Minibinder swaps against an intradiol ring-cleavage dioxygenase

The target is an intradiol ring-cleavage dioxygenase from Pseudomonadota.

Target sequence: MLPTRRSLLTAFLALPTLPVAGRAAAQFLPPTPACGDEHDLTLARTAGPFYKPEAPLRHELAGDAPNGERITLAGYVLDARCRPVADSLVEIWHADETGAYDNDGFRLRGHQMTDERGRWWFATVVPALYPGRTRHYHFRVRRPGAAILTTQLFFPNEPENDRDRLYAPELLLDIRPTADGKFGRFDFVV

Starting binder: RDPDELTNSELLAFVRRLMDLPANSGDFRRLLARARRRAKNSKDPDRSSFLDLVVRRAEARAAQ

A model of the two together, with the target as the first chain:
């Protein structure tokens, strides 16, 4: 007997939440959402003044800010046809839980290359609301042979979003709570 | 002073100082005027656009 629609939904709702560990969360990402229905290339935003080149190759940033709220960020790099793209650069930098950027070193800065399935992830902390800007992460993304995308990702339900001219709803992280903090999902289309 | 001579740490400290001041204070008005000059005079477009966002936020506080 084929499972009923209600039985299938119950089985899917019984699936465990994705793990909060950075690498494990990336390994269990659900299938790529249909980005071909209404998708555009991911919007570009300014780097701002605090970008530093040559951030180290690493996924684990949260140890740089031990008092920060833990969050895992993960997703795909996709081409315009929604196909995952391996060996793409994904680089992050952001403020810590006090609103400070490390301009002398590489705290809360890192880069990686997407895996063979086009996946990326960082284990980091939630940045503070910095005066003059809503809460955000900075990213740089480059698929092989292409121009770099520089952009920012934003948090949902931030009152300051309405006051930040760089905010766009297309750049919202899909945030959910986890046992150890938060998980944020975003797929770059480049 | 040339705004492009500030380090990024000095720029952050300046913005934090401005935004922590009461919007009706003389120090706030003085630092806001300095932020406007720095935004206008910077030759770094990333710094100029960042300072423009800060100035607009500070002006909105002062209008409250």
């Amino acid at each position: 007997m084929l499972p009923t629609r209600r039985s299938l939904l119950t089985a899917f709702l019984a699936l465990p939440t994705l793990p909060v560990a950075g690498r494990a969360a990336a390994q269990f990402l659900p299938p790529t959402p249909a980005c071909g229905d209404e998708h555009d290339l991911t919007l570009a935003r300014t780097a701002g003044p605090f970008y530093k080149p040559e951030a180290p190759l690493r996924h684990e940033l949260a140890g740089d800010a031990p008092n920060g709220e833990r969050i895992t960020l993960a997703g795909y790099v996709l081409d315009a046809r929604c196909r995952p793209v391996a060996d793409s650069l994904v680089e992050i930098w952001h403020a810590d839980e006090t609103g400070a950027y490390d301009n002398d070193g590489f705290r809360l800065r890192g880069h990686q290359m997407t895996d063979e399935r086009g996946r990326w992830w960082f284990a980091t902390v939630v940045p503070a609301l910095y005066p003059g800007r809503t809460r955000h992460y900075h990213f740089r993304v480059r698929r092989p042979g292409a121009a770099i995308l520089t952009t920012q990702l934003f948090f949902p339900n931030e009152p300051e979003n309405d006051r930040d001219r760089l905010y766009a709803p297309e750049l919202l992280l899909d945030i959910r709570p986890t046992a150890d903090g938060k998980f944020g999902r975003f797929d770059f289309v480049v | 002073r040339d705004p492009d001579e500030l380090t990024n740490s000095e720029l952050l400290a300046f913005v934090r100082r401005l935004m922590d001041l009461p919007a009706n204070s003389g120090d706030f008005r003085r630092l806001l005027a300095r932020a406007r000059r720095r935004a206008k005079n910077s030759k770094d477009p990333d710094r100029s656009s960042f300072l423009d966002l800060v100035v607009r936020r500070a002006e909105a506080r002062a209008a409250q």

All structures and binding outcomes here come from computational prediction, and none has been measured.

Trial 1. The binder takes Val15Ile in helix 1 and Phe50Arg in helix 3. Neither old residue has assignable contacts, since the starting design has no reliable placement on the target. One would expect this variant to bind more weakly than the start, which remains the current lead. It too lacks a reliable placement, so contacts cannot explain the drop.

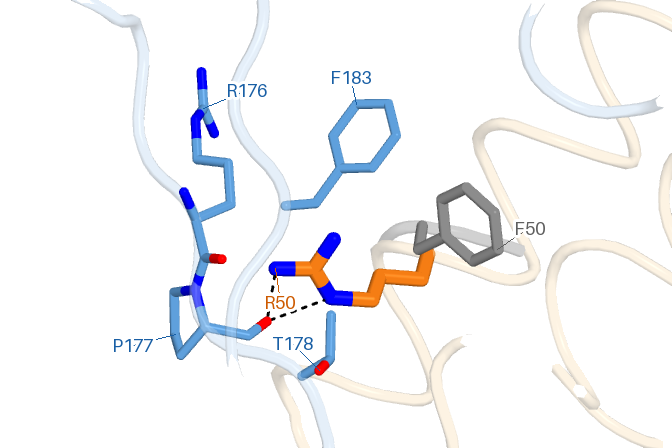
Phe50Arg near target Arg176, Pro177 and Phe183, with the old binder overlaid on the new pose (old side chain gray, new orange, target residues blue). Each close-up shows one of several predicted models, with close polar atoms joined by dashes; the description keeps to bonds found in a majority of the models.

Trial 2. Asn8Tyr and Leu11Trp put aromatic rings at two helix 1 positions with no established partners. According to the prediction, the variant binds worse than the current lead. The added bulk yields no dependable interface.

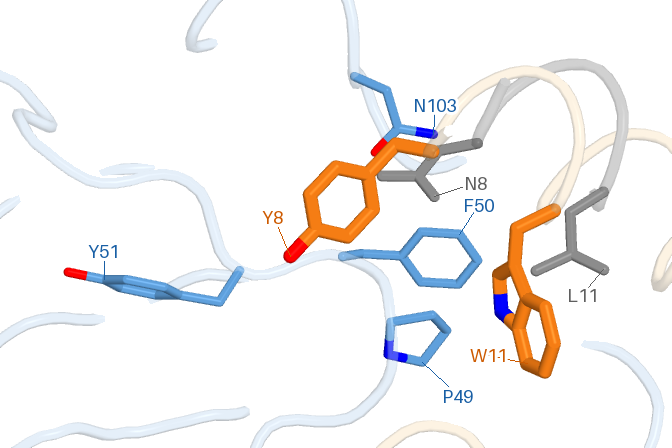
Asn8Tyr and Leu11Trp near target Pro49, Phe50, Tyr51 and Asn103.

Trial 3. Met19Lys adds a charge to helix 1 and Arg56Asp reverses one on helix 3, both at sites with undefined contacts. With these swaps, predicted binding gets worse. Placement stays uncertain, leaving the cause open.

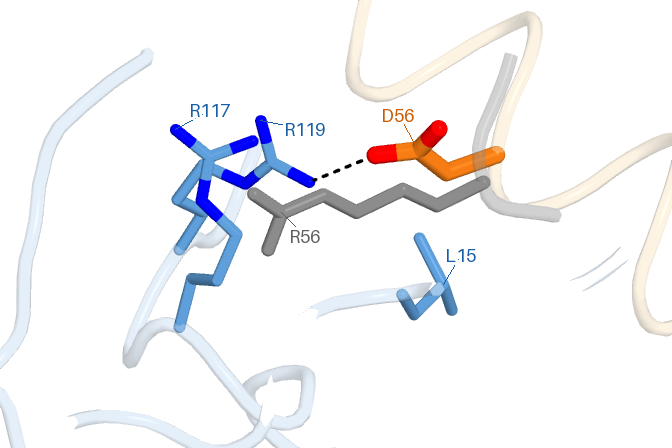
Arg56Asp near target Leu15, Arg117 and Arg119, with the old binder overlaid on the new pose.

Trial 4. Leu12Phe in helix 1 and Asp46Ser in helix 3 replace residues with no known partners. Once they are made, the binder is predicted to grip more loosely than the current lead. No trustworthy contacts emerge to say why.

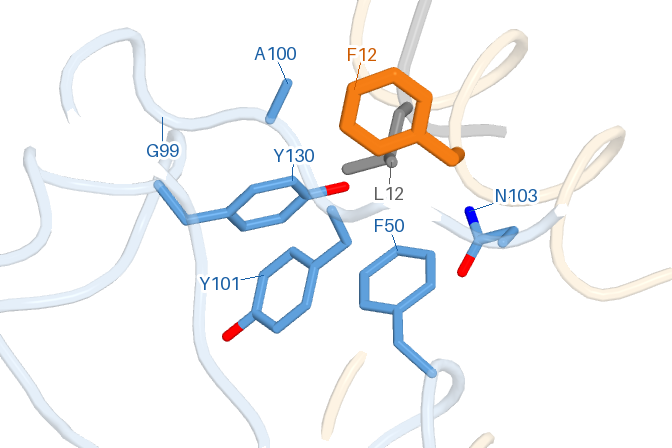
Leu12Phe near target Phe50, Tyr101 and Tyr130.

Trial 5. Met19Ile trades a flexible helix 1 side chain, its contacts undefined, for a branched one. If it goes ahead, the current lead is expected to remain the better binder. The variant finds no definite site either.

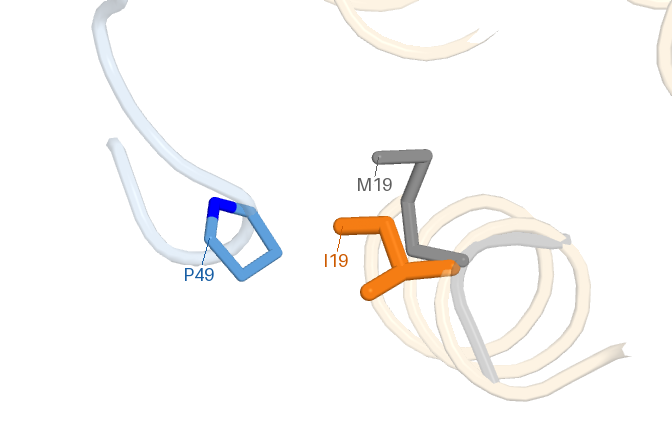
Met19Ile near target Pro49, with the old binder overlaid on the new pose.

Trial 6. Asn8His in helix 1 and Arg57Lys in helix 3 change two polar residues without assigned partners. As modelled, this variant binds less tightly than the current lead, still the starting design. Its interface remains unresolved.

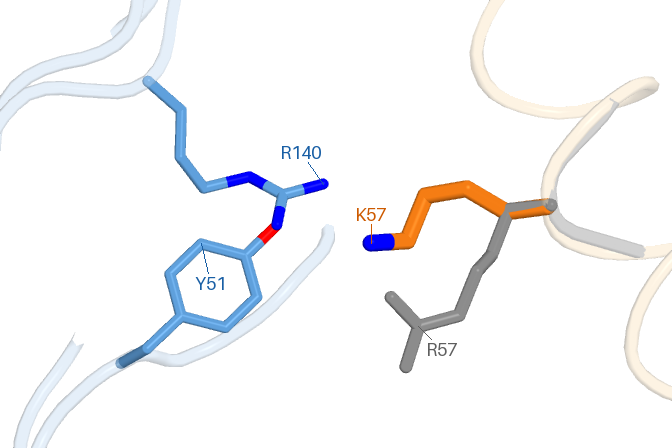
Arg57Lys near target Tyr51 and Arg140, with the old binder overlaid on the new pose.

Trial 7. Asn8Asp and Leu12Gln alter residues one turn apart on helix 1, neither with established contacts. One would expect this variant to bind far more tightly, and it becomes the current lead. It now docks convincingly: Asp8 rests against target Phe50 and Asn103, while Gln12 lies among target Phe50, Ala100, Tyr101 and Tyr130 and hydrogen-bonds to the Tyr101 backbone. That bond, impossible for a leucine side chain, may anchor the helix, though neither swap is tested alone.

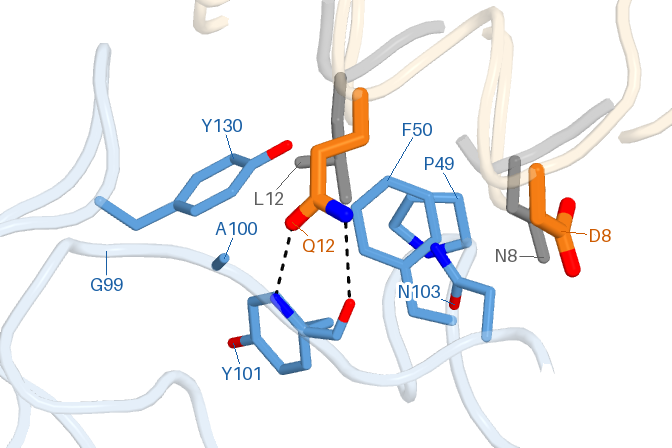
Leu12Gln and Asn8Asp near target Phe50, Tyr101, Asn103 and Tyr130.

Trial 8. Leu11Met changes a residue touching target Pro49 and Phe50, and Gln12Pro the one bonded to target Tyr101. According to the prediction, the variant binds far worse than the current lead, with no reliable docking. Proline cannot make glutamine's bond and probably distorts helix 1, although methionine may contribute.

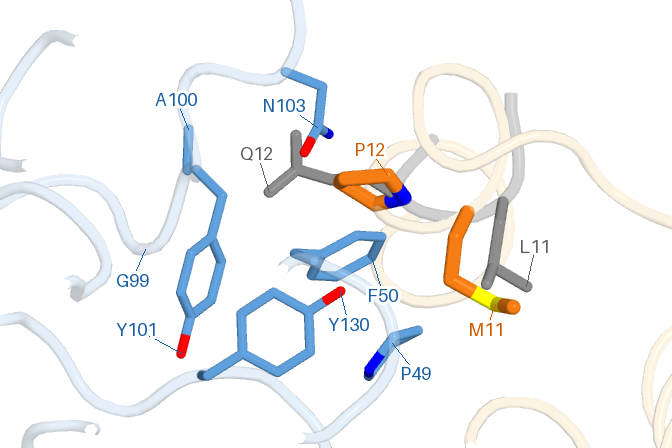
Gln12Pro and Leu11Met, overlaid on the earlier pose, near target Pro49, Phe50 and Tyr101.

Trial 9. The swaps are Arg56Glu and Arg57Lys. On helix 3, Arg56 lies against the like-charged target Arg165, while Arg57 touches target Gly132 and pairs with target Glu160. Predicted binding stays about where it was, and neither swap is kept. Glu56 forms a salt bridge with Arg165, and Lys57 retains both partners. The contacts do not explain why better charge matching brings no gain.

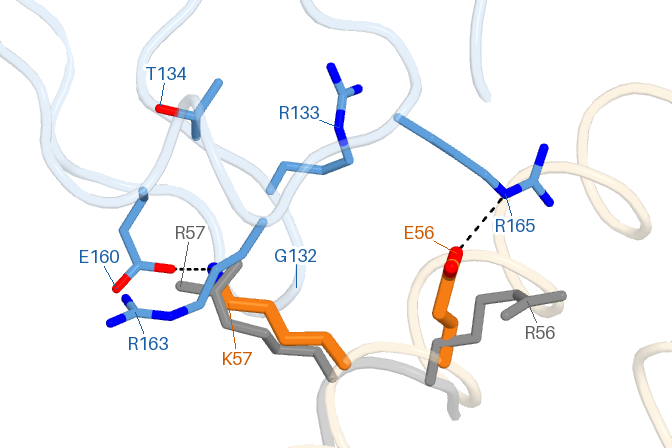
Arg57Lys and Arg56Glu near target Gly132, Glu160 and Arg165.

Trial 10. Gln12Glu charges the residue bonded to target Tyr101, and Arg34Glu changes a helix 2 residue with no lasting target contact. Once both are made, the binder is expected to grip far more loosely than the current lead. Its placement becomes uncertain. Glutamate has glutamine's shape but lacks its hydrogen-bond donor and is costly to bury, making it the likelier cause.

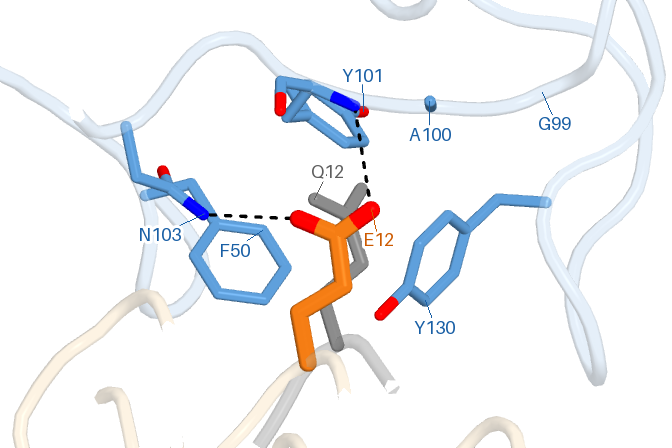
Gln12Glu near target Phe50, Ala100, Tyr101 and Tyr130.

Trial 11. Phe50Asn replaces the binder's helix 3 ring that touches target Pro49 and Tyr130. If it goes ahead, the current lead is predicted to be outperformed, so the swap is kept. Asn50 touches only Pro49, but binder Val15 now reaches target Tyr130, and binder Arg16 reaches target Pro131. The smaller side chain plausibly lets helix 1 settle against that loop.

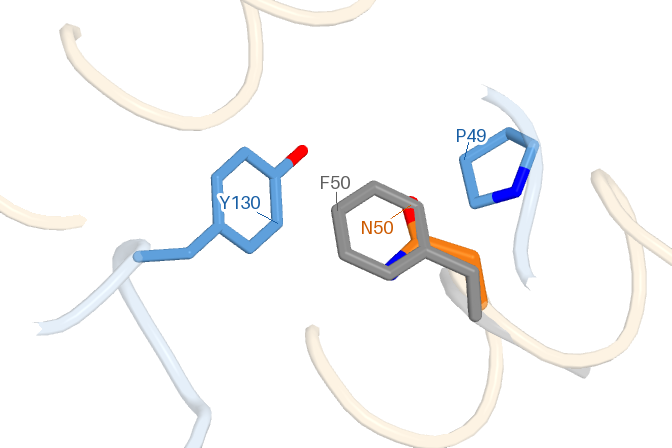
Binder Phe50Asn near target Pro49 and Tyr130.

Trial 12. Asp8Ile changes the residue against target Phe50 and Asn103, and Gln12Ile the one bonded to target Tyr101. As computed, this variant binds far less tightly than the current lead and has no dependable placement. Greasy side chains apparently cannot stand in for this polar pair, perhaps because the backbone bond is lost.

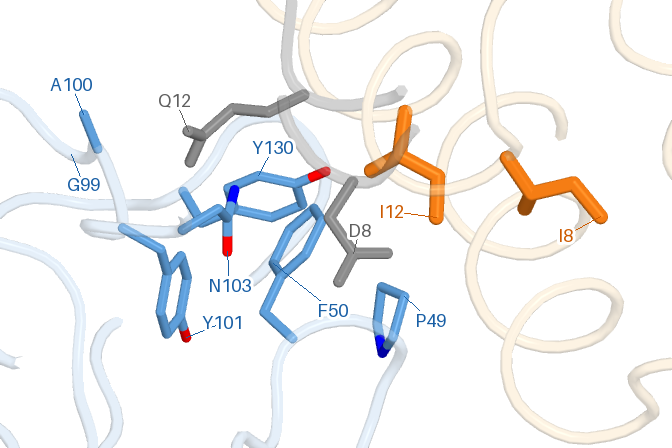
Gln12Ile and Asp8Ile, overlaid on the earlier pose, near target Phe50, Tyr101 and Asn103.

Trial 13. Ser49Thr alters a helix 3 residue that grazes target Thr46, and Asn50Phe its neighbour against target Pro49. One would expect this variant to bind more weakly than the current lead. Thr49 still only grazes Thr46, binder Phe50 touches Pro49, and binder Arg16 loses target Pro131. Together with trial 11, this suggests that the ring hinders the approach of helix 1.

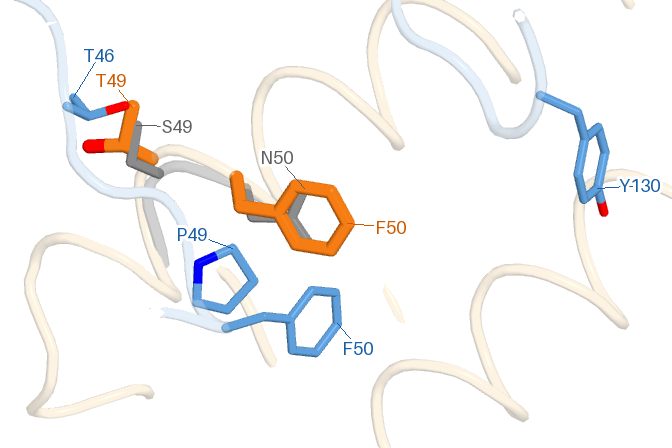
Asn50Phe and Ser49Thr near target Thr46, Pro49 and Tyr130.

Trial 14. The swaps are Asp8Asn and Ser9Asn. Asp8 rests on target Phe50 and Asn103, while Ser9 just brushes target Asn103 and Asp104. According to the prediction, the variant binds better, and it becomes the current lead. Asn8 keeps the packing and bonds to the target Pro49 backbone, while Asn9 hydrogen-bonds to Asn103 and Asp104. These added bonds probably explain the shared gain. The return of Asn8 also hints that Gln12 mattered more in trial 7.

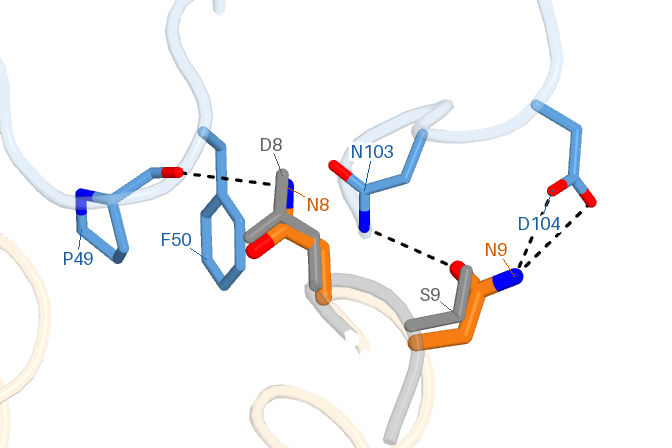
Asp8Asn and Ser9Asn near target Pro49, Phe50, Asn103 and Asp104.

Trial 15. The swaps are Arg16Val and Arg57Leu. Arg16 bonds to the target backbone at Thr98 and Gly99 and touches Pro131. Arg57 bonds to the target backbone at Gly132, touches Arg163 and pairs with Glu160. With these swaps, predicted binding gets far worse and the docking becomes unreliable, so both are dropped. Shorter nonpolar side chains cannot supply those polar links, a likely cause at either site.

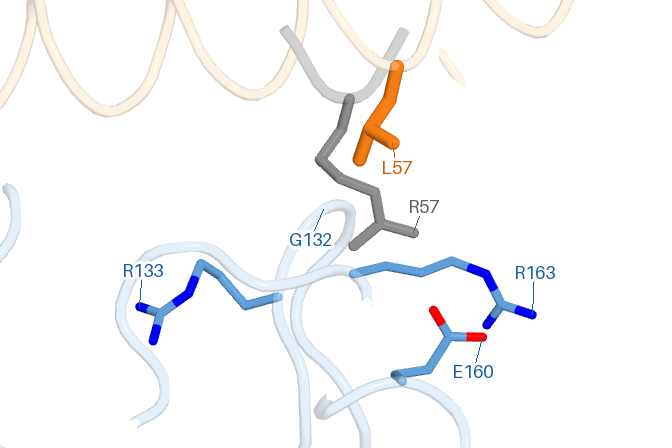
Arg57Leu near target Gly132, Arg133, Glu160 and Arg163.

Trial 16. Gln12Met replaces the residue bonded to target Tyr101, and Val15Phe enlarges the one against target Tyr130 and Pro131. Once both are made, the binder is predicted to grip far more loosely than the current lead. It sits elsewhere, with Met12 on target Thr72, Trp121 and Phe183, and Phe15 on target Ala74, Gly75, Tyr76, Arg119 and Arg185. A lost amide, crowding by the ring, or both may spoil the earlier fit.

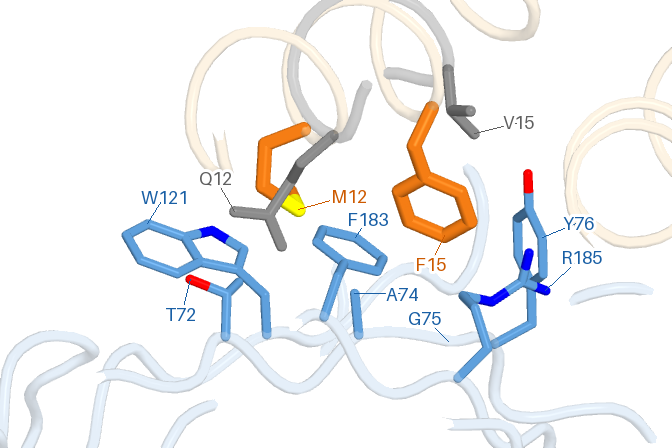
Gln12Met and Val15Phe near target Tyr76, Trp121 and Phe183, with the old binder overlaid on the new pose.

Trial 17. Ser49Glu lengthens the residue grazing target Thr46, and Arg56Thr shortens the one against target Arg165. If they go ahead, the current lead is expected to be outperformed, so both are kept. Glu49 hydrogen-bonds to Thr46 and lies against it and target Leu166, while Thr56 makes no lasting contact. Binder Asn50 gains target Tyr130, and binder Leu53 gains target Arg133. Glutamate's reach and relief of charge repulsion could both help, although removing Arg56 brought no gain in trial 9.

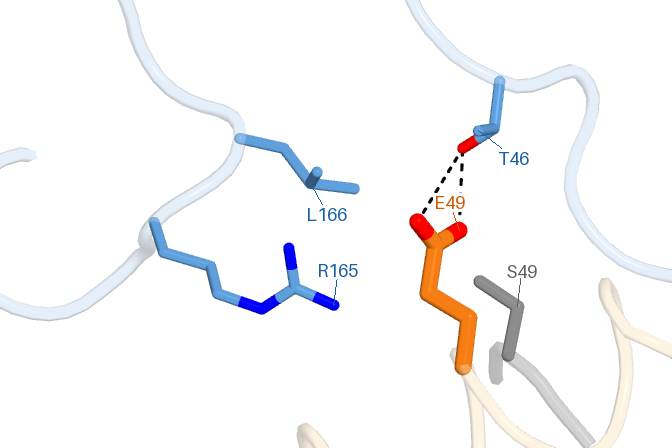
Ser49Glu near target Thr46, Arg165 and Leu166.

The best design is that of trial 17, carrying Ser9Asn, Leu12Gln, Ser49Glu, Phe50Asn and Arg56Thr. It has a confidently modelled interface and is predicted to bind far better than the start.

Final binder: RDPDELTNNELQAFVRRLMDLPANSGDFRRLLARARRRAKNSKDPDRSENLDLVVTRAEARAAQ

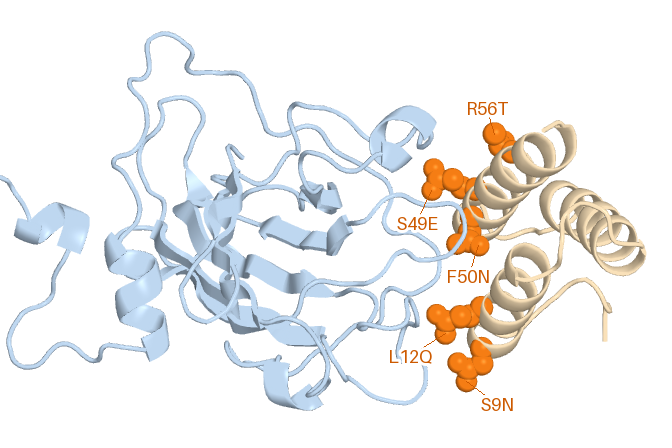
The final complex, with the target pale blue, the binder pale orange and side chains that differ from the start as orange spheres.

The predictions favor a binder that lays helices 1 and 3 across a site made mostly of loops, offering hydrogen bonds to their exposed backbone. On helix 1, that means Gln12 for the target Tyr101 backbone, small amides at positions 8 and 9 for target Pro49, Asn103 and Asp104, and Arg16 for target Thr98 and Gly99. Binder Leu11, Val15 and Met19 supply nonpolar packing around target Pro49, Phe50, Tyr130 and Pro131.

On helix 3, they favor compact, polar Asn50, which ends up hydrogen-bonded to target Tyr130, along with Glu49 reaching target Thr46 and a positive residue at 57 facing target Glu160. Binder Asp46 and Leu53 add packing, while position 56 needs no contact.

They disfavor phenylalanine at binder position 50, nonpolar replacement of Arg16 and Arg57 together, and above all the loss of Gln12. Replacing it with proline, glutamate, isoleucine or methionine comes with a large predicted loss every time, though always alongside a second swap.